# Minibinder variants against a peptidylprolyl isomerase

A tryptophan sits in a largely aromatic pocket of this target, a peptidylprolyl isomerase. Such enzymes interconvert the cis and trans forms of peptide bonds preceding proline.

Target sequence: MSAFVPVPGCATRFRVLNQAPPSAPVVERGDVVVVHAKGVVKETQKTFWSTKDPGQKPFEYTAGVGGVITGWDRGCLGARVGETRELDIPASEGYGAGGFPAWGIPPNGALVFEIEVLSVRGK

Starting minibinder, 68 residues: QIGFPPLNADIAHPYYRKLKEYVKKGLKIEKLRKEMYKDLFEKGKDKKEAEKIVDEYIKNFLKVIKKQ

A model of the two together, with the target as the first chain:
């Protein structure tokens, strides 16, 4: 179990929960990435989204282009296929002072994600 | 309550309510799509990035609303 370290250039911190083989593909800007993930509001420990809930599927997104919140987008660059990492995302790199209450995210809500990288398309 | 993936903060909150209204009324969303592109472009996204961000938001928004 690794200690938390900062994501380069960010207040978001991460730690590796399960290491991937060093030969596994790396998530890079522009890659289409497929993950299992669980998102938790840090203050309340309430899960607001999980890809493993009934009716959910692995989540697919394009890395490094801002399609997801900053802490996630920056925090997953450099992860390898097979890795699980935990992101500790301050509100400033999530949904900020306003939050997104309709999505279960309170004002100033810091978020914790556990993210398992399942694949990178074409790698 | 149905959860959302952590979609782009610049457009998720500002357009959520209006996009939900348009979808529920069966209105075409192309005008909102164009507004979202313009907002991201003005915030410094290039055209390719803005298209990906808006497309991912709308795709995931529709998935969640479909389940409600």
């Amino acid at each position: 179990m690794s200690a938390f370290v900062p994501v380069p250039g960010c207040a978001t911190r991460f730690r590796v929960l399960n290491q991937a083989p060093p030969s596994a593909p790396v998530v890079e800007r522009g890659d289409v990435v497929v993950v299992h993930a669980k998102g938790v509001v840090k203050e309340t420990q309430k899960t607001f989204w999980s890809t493993k809930d009934p009716g959910q599927k692995p989540f697919e997104y394009t890395a490094g282009v801002g399609g997801v919140i900053t802490g996630w987008d920056r925090g997953c660059l450099g992860a390898r296929v097979g890795e699980t990492r935990e992101l500790d995302i301050p509100a400033s790199e999530g949904y900020g002072a306003g939050g997104f209450p309709a999505w279960g995210i309170p004002p100033n809500g810091a978020l914790v994600f556990e993210i398992e990288v399942l694949s990178v398309r074409g790698k | 309550q149905i959860g959302f993936p952590p979609l782009n903060a610049d457009i998720a909150h500002p357009y959520y309510r209006k996009l939900k209204e348009y979808v529920k009324k069966g209105l075409k969303i192309e005008k909102l799509r164009k507004e979202m592109y313009k907002d991201l472009f003005e915030k410094g996204k290039d055209k390719k990035e803005a298209e990906k961000i808006v497309d991912e938001y709308i795709k995931n928004f529709l998935k969640v609303i479909k389940k409600q």

That tryptophan, Trp72, shares the pocket with target Trp49, Ile69 and Phe113. The binder's N-terminal loop lies across it, helix 1 meets target Phe100, and helix 3 runs past target Thr62 and Val65. All structures and outcomes here come from computation, not experiment. Each mutant carries binder substitutions made on the current lead, initially the starting design.

## 1. p.Pro6Leu and p.Asn60Ile

Binder Pro6 fills the pocket and shares a backbone hydrogen bond with target Ile69, while Asn60 in helix 3 grazes target Phe59. Relative to the current lead, the pair greatly weakens the predicted association. The mutant cannot be placed reliably, and the two effects cannot be separated here.

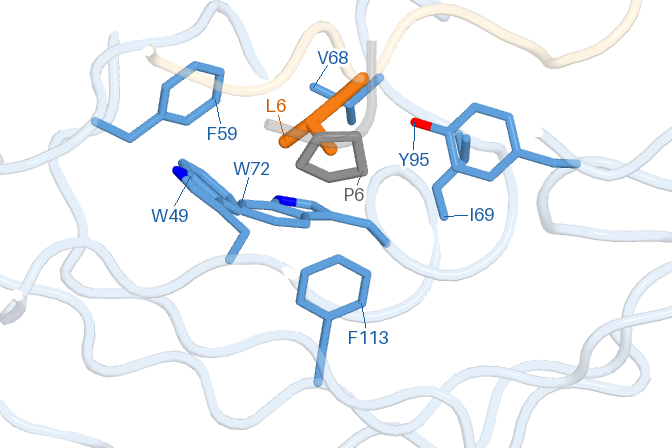
Binder p.Pro6Leu, with the old side chain gray, the new one orange, and target residues including Trp49, Ile69 and Trp72 blue. The close-ups each come from a single predicted structure, whose polar contacts are dashed; some don't hold up in repeat predictions, and the text doesn't count them.

## 2. p.Pro6Phe, p.Ala9Ile and p.Lys52Tyr

Pro6 occupies the pocket, Ala9 in helix 1 rests against target Tyr95, and Lys52 in helix 3 brushes target Thr62 and Val65. As for this mutant, it is predicted to bind far more loosely. No dependable arrangement emerges. Crowding around the pocket is one possible cause.

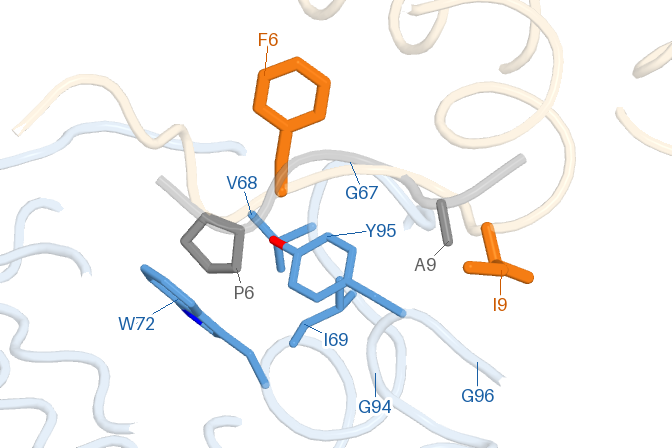
Binder p.Pro6Phe and p.Ala9Ile with target Ile69, Trp72 and Tyr95.

## 3. p.Pro6Gly

This substitution removes the ring that meets target Trp49, Ile69, Trp72 and Phe113. Think of it as a large downgrade to predicted binding. The binder's position becomes uncertain, probably because glycine neither fills the pocket nor restrains the loop as proline does.

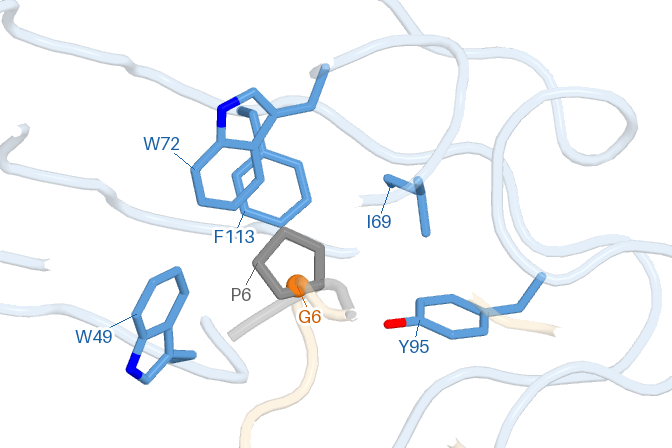
Binder p.Pro6Gly with target Trp49, Ile69, Trp72 and Phe113.

## 4. p.Pro6Leu, p.Ala9Gly and p.Glu49Gln

Besides the pocket proline, this mutant replaces Ala9, which touches target Tyr95, and Glu49 in helix 3, which forms a salt bridge with target Arg29. Following these substitutions, the binder is expected to bind much less tightly. Its contacts cannot be trusted. Losing proline may suffice to explain the result.

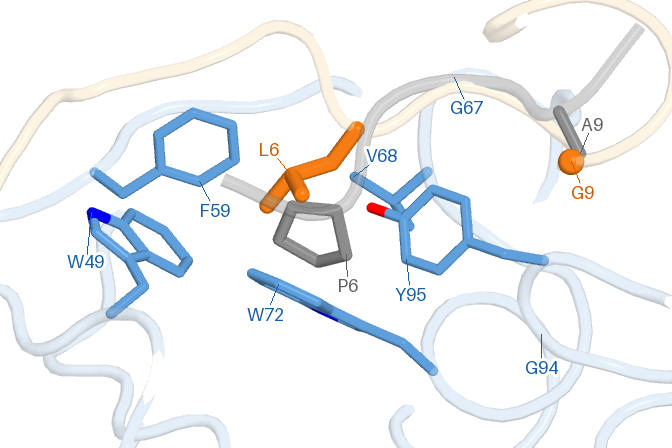
Binder p.Pro6Leu and p.Ala9Gly with target Trp49, Trp72 and Tyr95.

## 5. p.Phe61Met

Binder Phe61, in helix 3, has no lasting target contact. Under this substitution, the modelled interface becomes far weaker. The complex is poorly defined, and contacts do not explain why. The aromatic ring may support the binder's own fold.

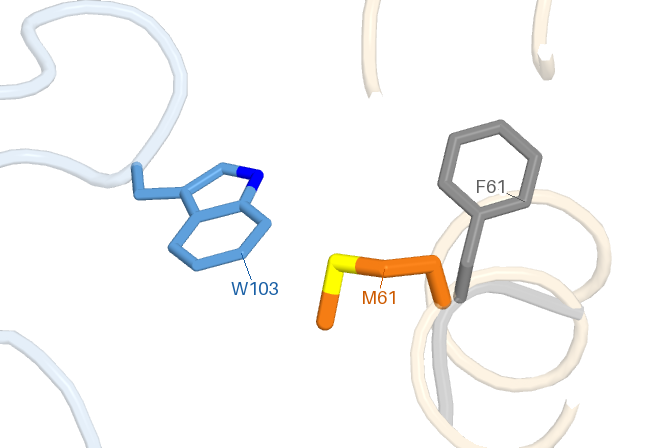
Binder p.Phe61Met, laid onto the earlier design's pose, with target Trp103.

## 6. p.Asn8Ser and p.Glu56Tyr

Loop residue Asn8 hydrogen-bonds to the target backbone at Gly66 and Gly67. Glu56, in helix 3, lies against target Tyr61 and hydrogen-bonds to Thr62. Relative to the current lead, the computed association is much weaker. No reliable placement remains. Serine may be too short, or tyrosine too bulky, to preserve those bonds.

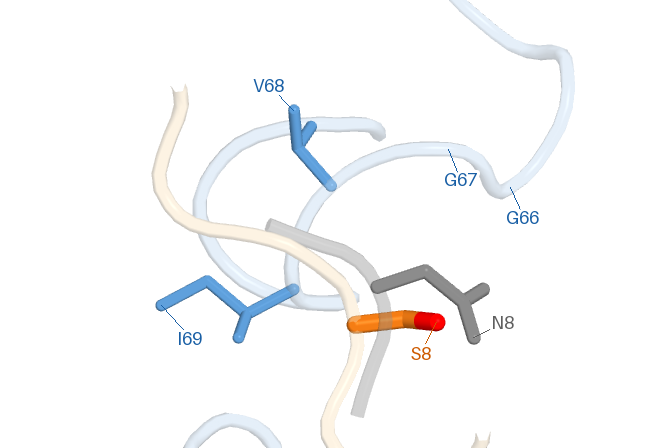
Binder p.Asn8Ser with target Gly66, Gly67, Val68 and Ile69.

## 7. p.Pro6Leu

Only the proline facing target Trp72 changes here. As for leucine on its own, the mutant is predicted to bind far more loosely. It finds no convincing position. Hydrophobicity therefore seems insufficient without proline's compact ring and constrained backbone.

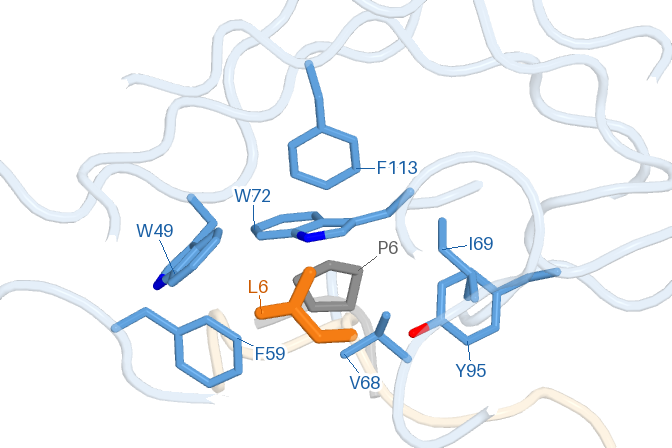
Binder p.Pro6Leu with target Trp49, Phe59, Trp72 and Tyr95.

## 8. p.His13Phe and p.Ile53Gln

His13 in helix 1 leans on target Phe100, and Ile53 in helix 3 covers target Val65 and Gly66. Think of this pair as a severe downgrade to modelled binding. New contacts are uncertain. Polar glutamine may suit the valine patch poorly, though either substitution could be responsible.

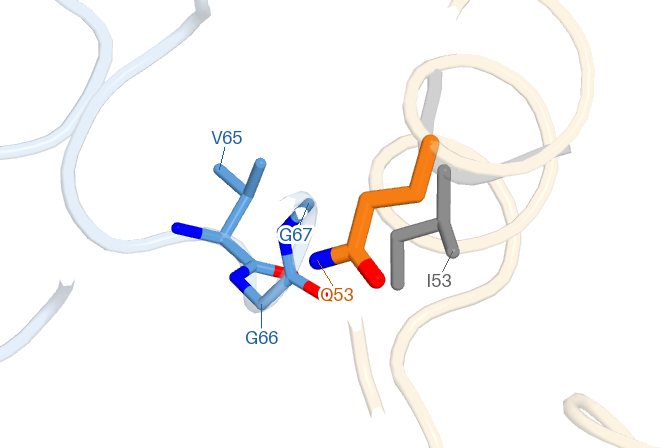
Binder p.Ile53Gln, laid onto the earlier design's pose, with target Val65, Gly66 and Gly67.

## 9. p.Ile2Gly and p.Tyr57Phe

Neither Ile2, in the N-terminal loop, nor Tyr57, in helix 3, touches the target consistently. Following these substitutions, the binder is expected to bind more tightly, and both carry forward.

Gly2 skims target Phe48, Trp49, Asp53 and Gln56. Binder His13 gains contact with target Tyr95 and a hydrogen bond to the Gly99 backbone. Binder Lys45 bonds to the target's Val65 backbone, while binder Tyr16 leaves target Ala102. The benefit may be indirect, through how the binder settles.

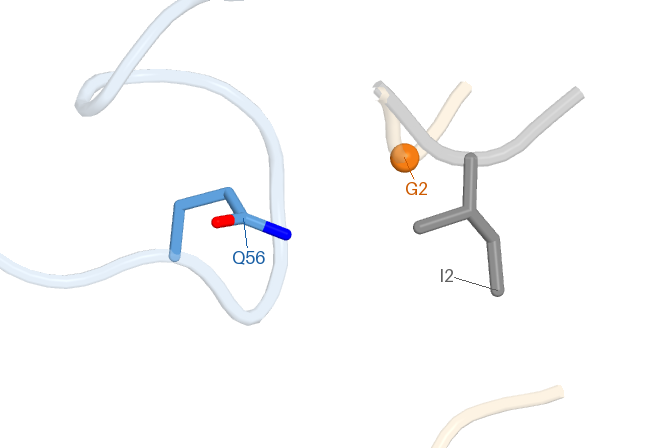
Binder p.Ile2Gly with target Gln56.

## 10. p.Ile53Thr and p.Glu56Asp

Ile53 covers target Val65 through Gly67, while Glu56 touches target Tyr61 and hydrogen-bonds to Thr62. Under these substitutions, the predicted interface becomes weaker. Thr53 bonds to the target's Val65 backbone but rests only against Gly66. Asp56 keeps the Thr62 bonds and trades target Tyr61 for Val65. The smaller side chains probably bury less nonpolar surface.

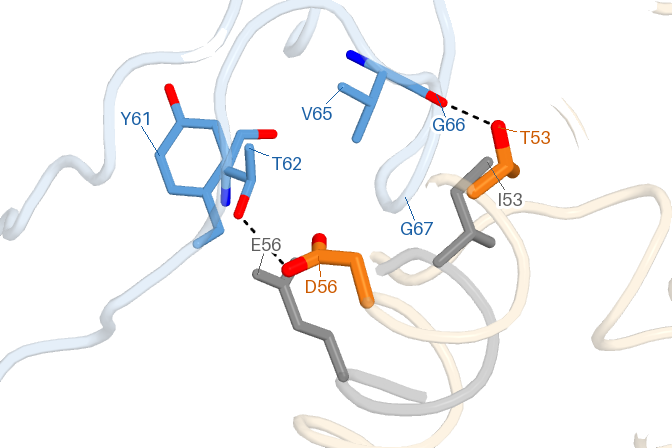
Binder p.Ile53Thr and p.Glu56Asp with target Tyr61, Thr62 and Val65.

## 11. p.Glu49Val

Glu49 pairs with target Arg29 and touches Val65. Relative to the current lead, valine strengthens the predicted association and is kept. Val49 retains the Val65 contact without the salt bridge. Binder Leu7 moves from target Phe59 to Trp103, and binder Tyr16 regains target Ala102. Nonpolar contact apparently serves this position better than the charge pair.

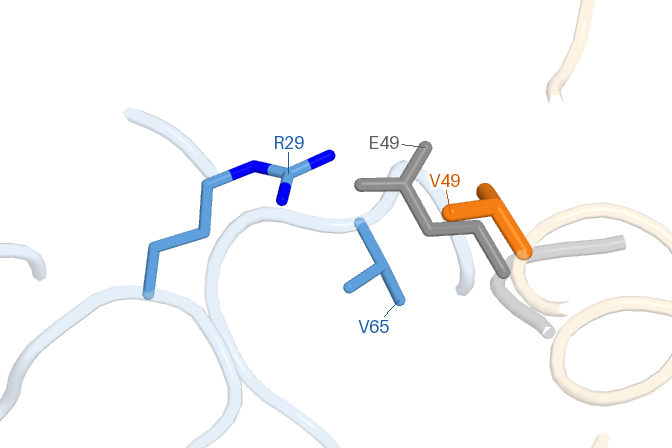
Binder p.Glu49Val with target Arg29 and Val65.

## 12. p.Gly44Val

Gly44, in helix 2, makes no persistent target contact. As for this mutant, it is predicted to bind about as well as the current lead, which stays. The binder shifts, with Val44 touching target Thr62 and bonding to it through its own backbone. Binder Asp46 pairs with target Arg121, but lost contacts with target Trp103 may offset the gains.

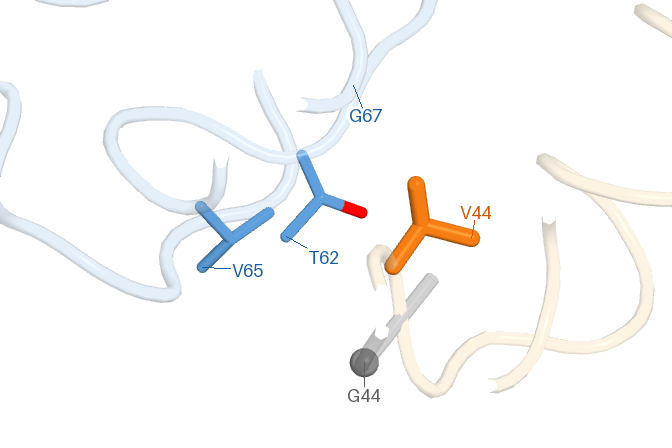
Binder p.Gly44Val with target Thr62, Val65 and Gly67, the old binder laid onto the new pose.

## 13. p.Pro14Arg, p.Gly44Val and p.Lys52Arg

Pro14 in helix 1 and Gly44 lack stable target contacts, while Lys52 lies against target Thr62. Think of this trio as an upgrade to predicted binding, and the mutant becomes the current lead.

Val44 again engages target Thr62, and Arg14 finds no steady partner. Arg52 forms a salt bridge with target Glu60 and bonds to the Pro58 backbone, though it lies against the like-charged Lys57. Since valine alone is neutral, one or both arginines probably contribute, perhaps together with it.

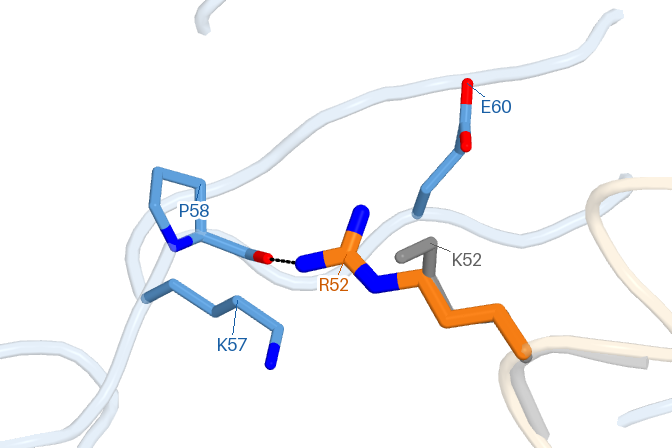
Binder p.Lys52Arg with target Lys57, Pro58 and Glu60, the old binder laid onto the new pose.

## 14. p.Pro6Leu and p.Phe57Tyr

Pro6 still fills the pocket, and Phe57 now meets target Trp103. Following these substitutions, the binder is expected to bind much less tightly. Tyr57 keeps that contact. Leu6 touches target Trp49, Phe59, Val68 and Trp72 but loses Phe113 and the backbone bond with Ile69, bonding to Tyr95 instead. Given mutant 7, a poorly seated leucine is the likely cause.

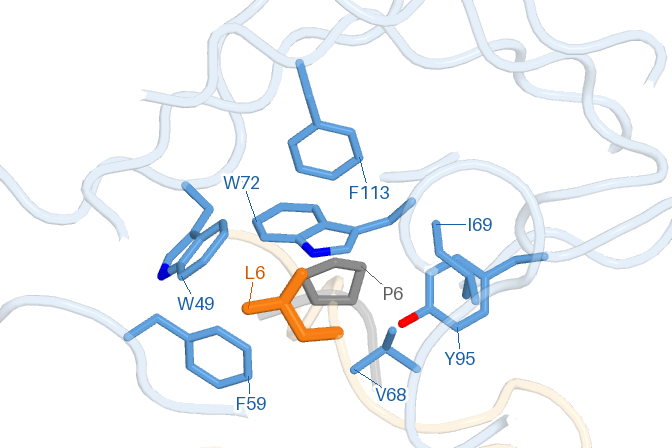
Binder p.Pro6Leu with target Val68, Ile69, Trp72 and Phe113.

## 15. p.Ala9Leu and p.Glu56Lys

Ala9 touches target Tyr95, and Glu56 now forms a salt bridge with target Lys57. Under these substitutions, the computed interface becomes weaker. Leu9 still meets Tyr95, while Lys56 exchanges the bridge for a hydrogen bond to target Gln56. Charge reversal, added bulk or both may be responsible.

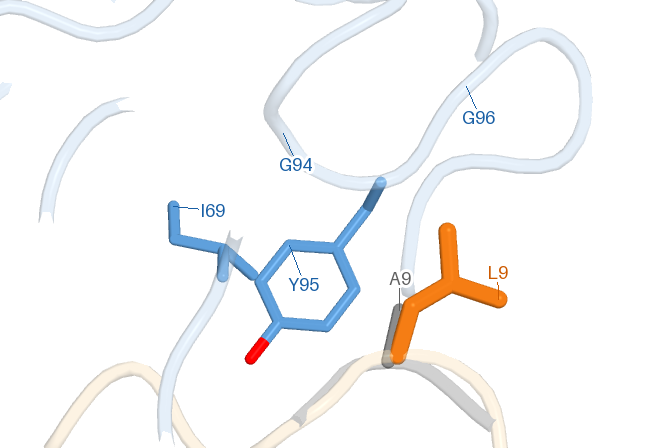
Binder p.Ala9Leu with target Ile69, Gly94 and Tyr95.

## 16. p.Phe4Leu, p.Arg52Lys and p.Asn60Tyr

Loop residue Phe4 rests on target Trp103, Asn60 hydrogen-bonds to it, and Arg52 engages target Lys57, Pro58 and Glu60. Relative to the current lead, the predicted association is about unchanged, and nothing carries forward. Lys52 loses arginine's bonds but stays near target Lys57. Binder Leu4, Tyr60 and Phe61 all touch target Trp103, which may compensate.

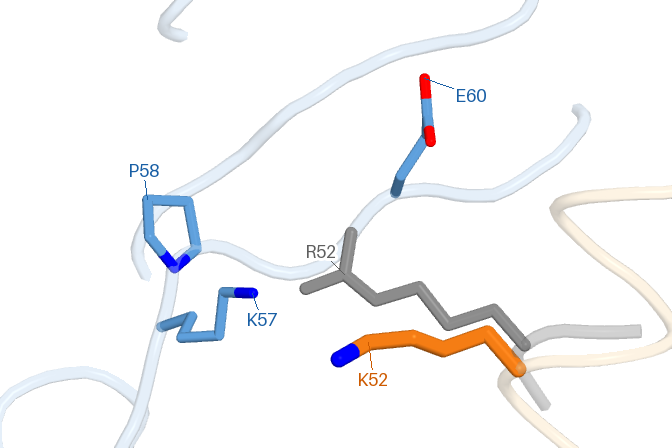
Binder p.Arg52Lys with target Lys57, Pro58 and Glu60.

## What this target wants from a binder

Mutant 13 is the best overall, with predicted binding far better than the start. It carries p.Ile2Gly, p.Pro14Arg, p.Gly44Val, p.Glu49Val, p.Lys52Arg and p.Tyr57Phe.

Final sequence: QGGFPPLNADIAHRYYRKLKEYVKKGLKIEKLRKEMYKDLFEKVKDKKVAERIVDEFIKNFLKVIKKQ

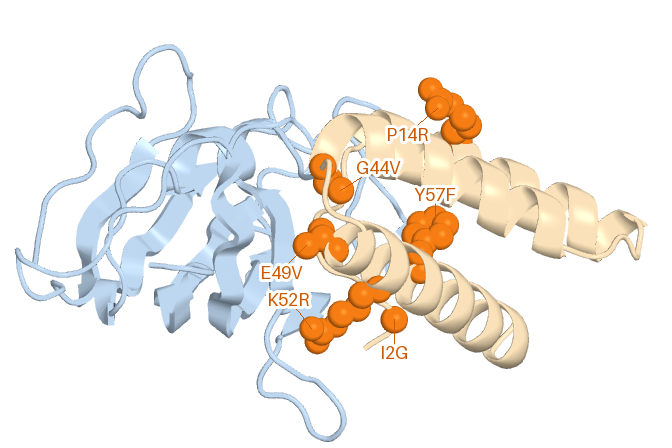
The whole final complex, with the target pale blue, the binder pale orange, and side chains that differ from the start as orange spheres.

Above all, the predictions favor proline at binder position 6, seated against target Trp72 and backbone-bonded to Ile69. Around it, the best design keeps Asn8 bonded to the target's Gly66 and Gly67, a small Ala9 against target Tyr95, and rings at positions 4, 13, 16 and 57 against target Phe100 or Trp103.

Along helix 3, they favor nonpolar valine at 49. Arg52 and Glu56 complement target Glu60 and Lys57, although neither position is varied alone.

The clearest things to avoid are leucine or glycine at binder position 6 and methionine in place of Phe61. Phenylalanine at 6, serine at 8, bulkier residues at 9 and polar ones at 53 are also suspect, but appear only alongside other substitutions.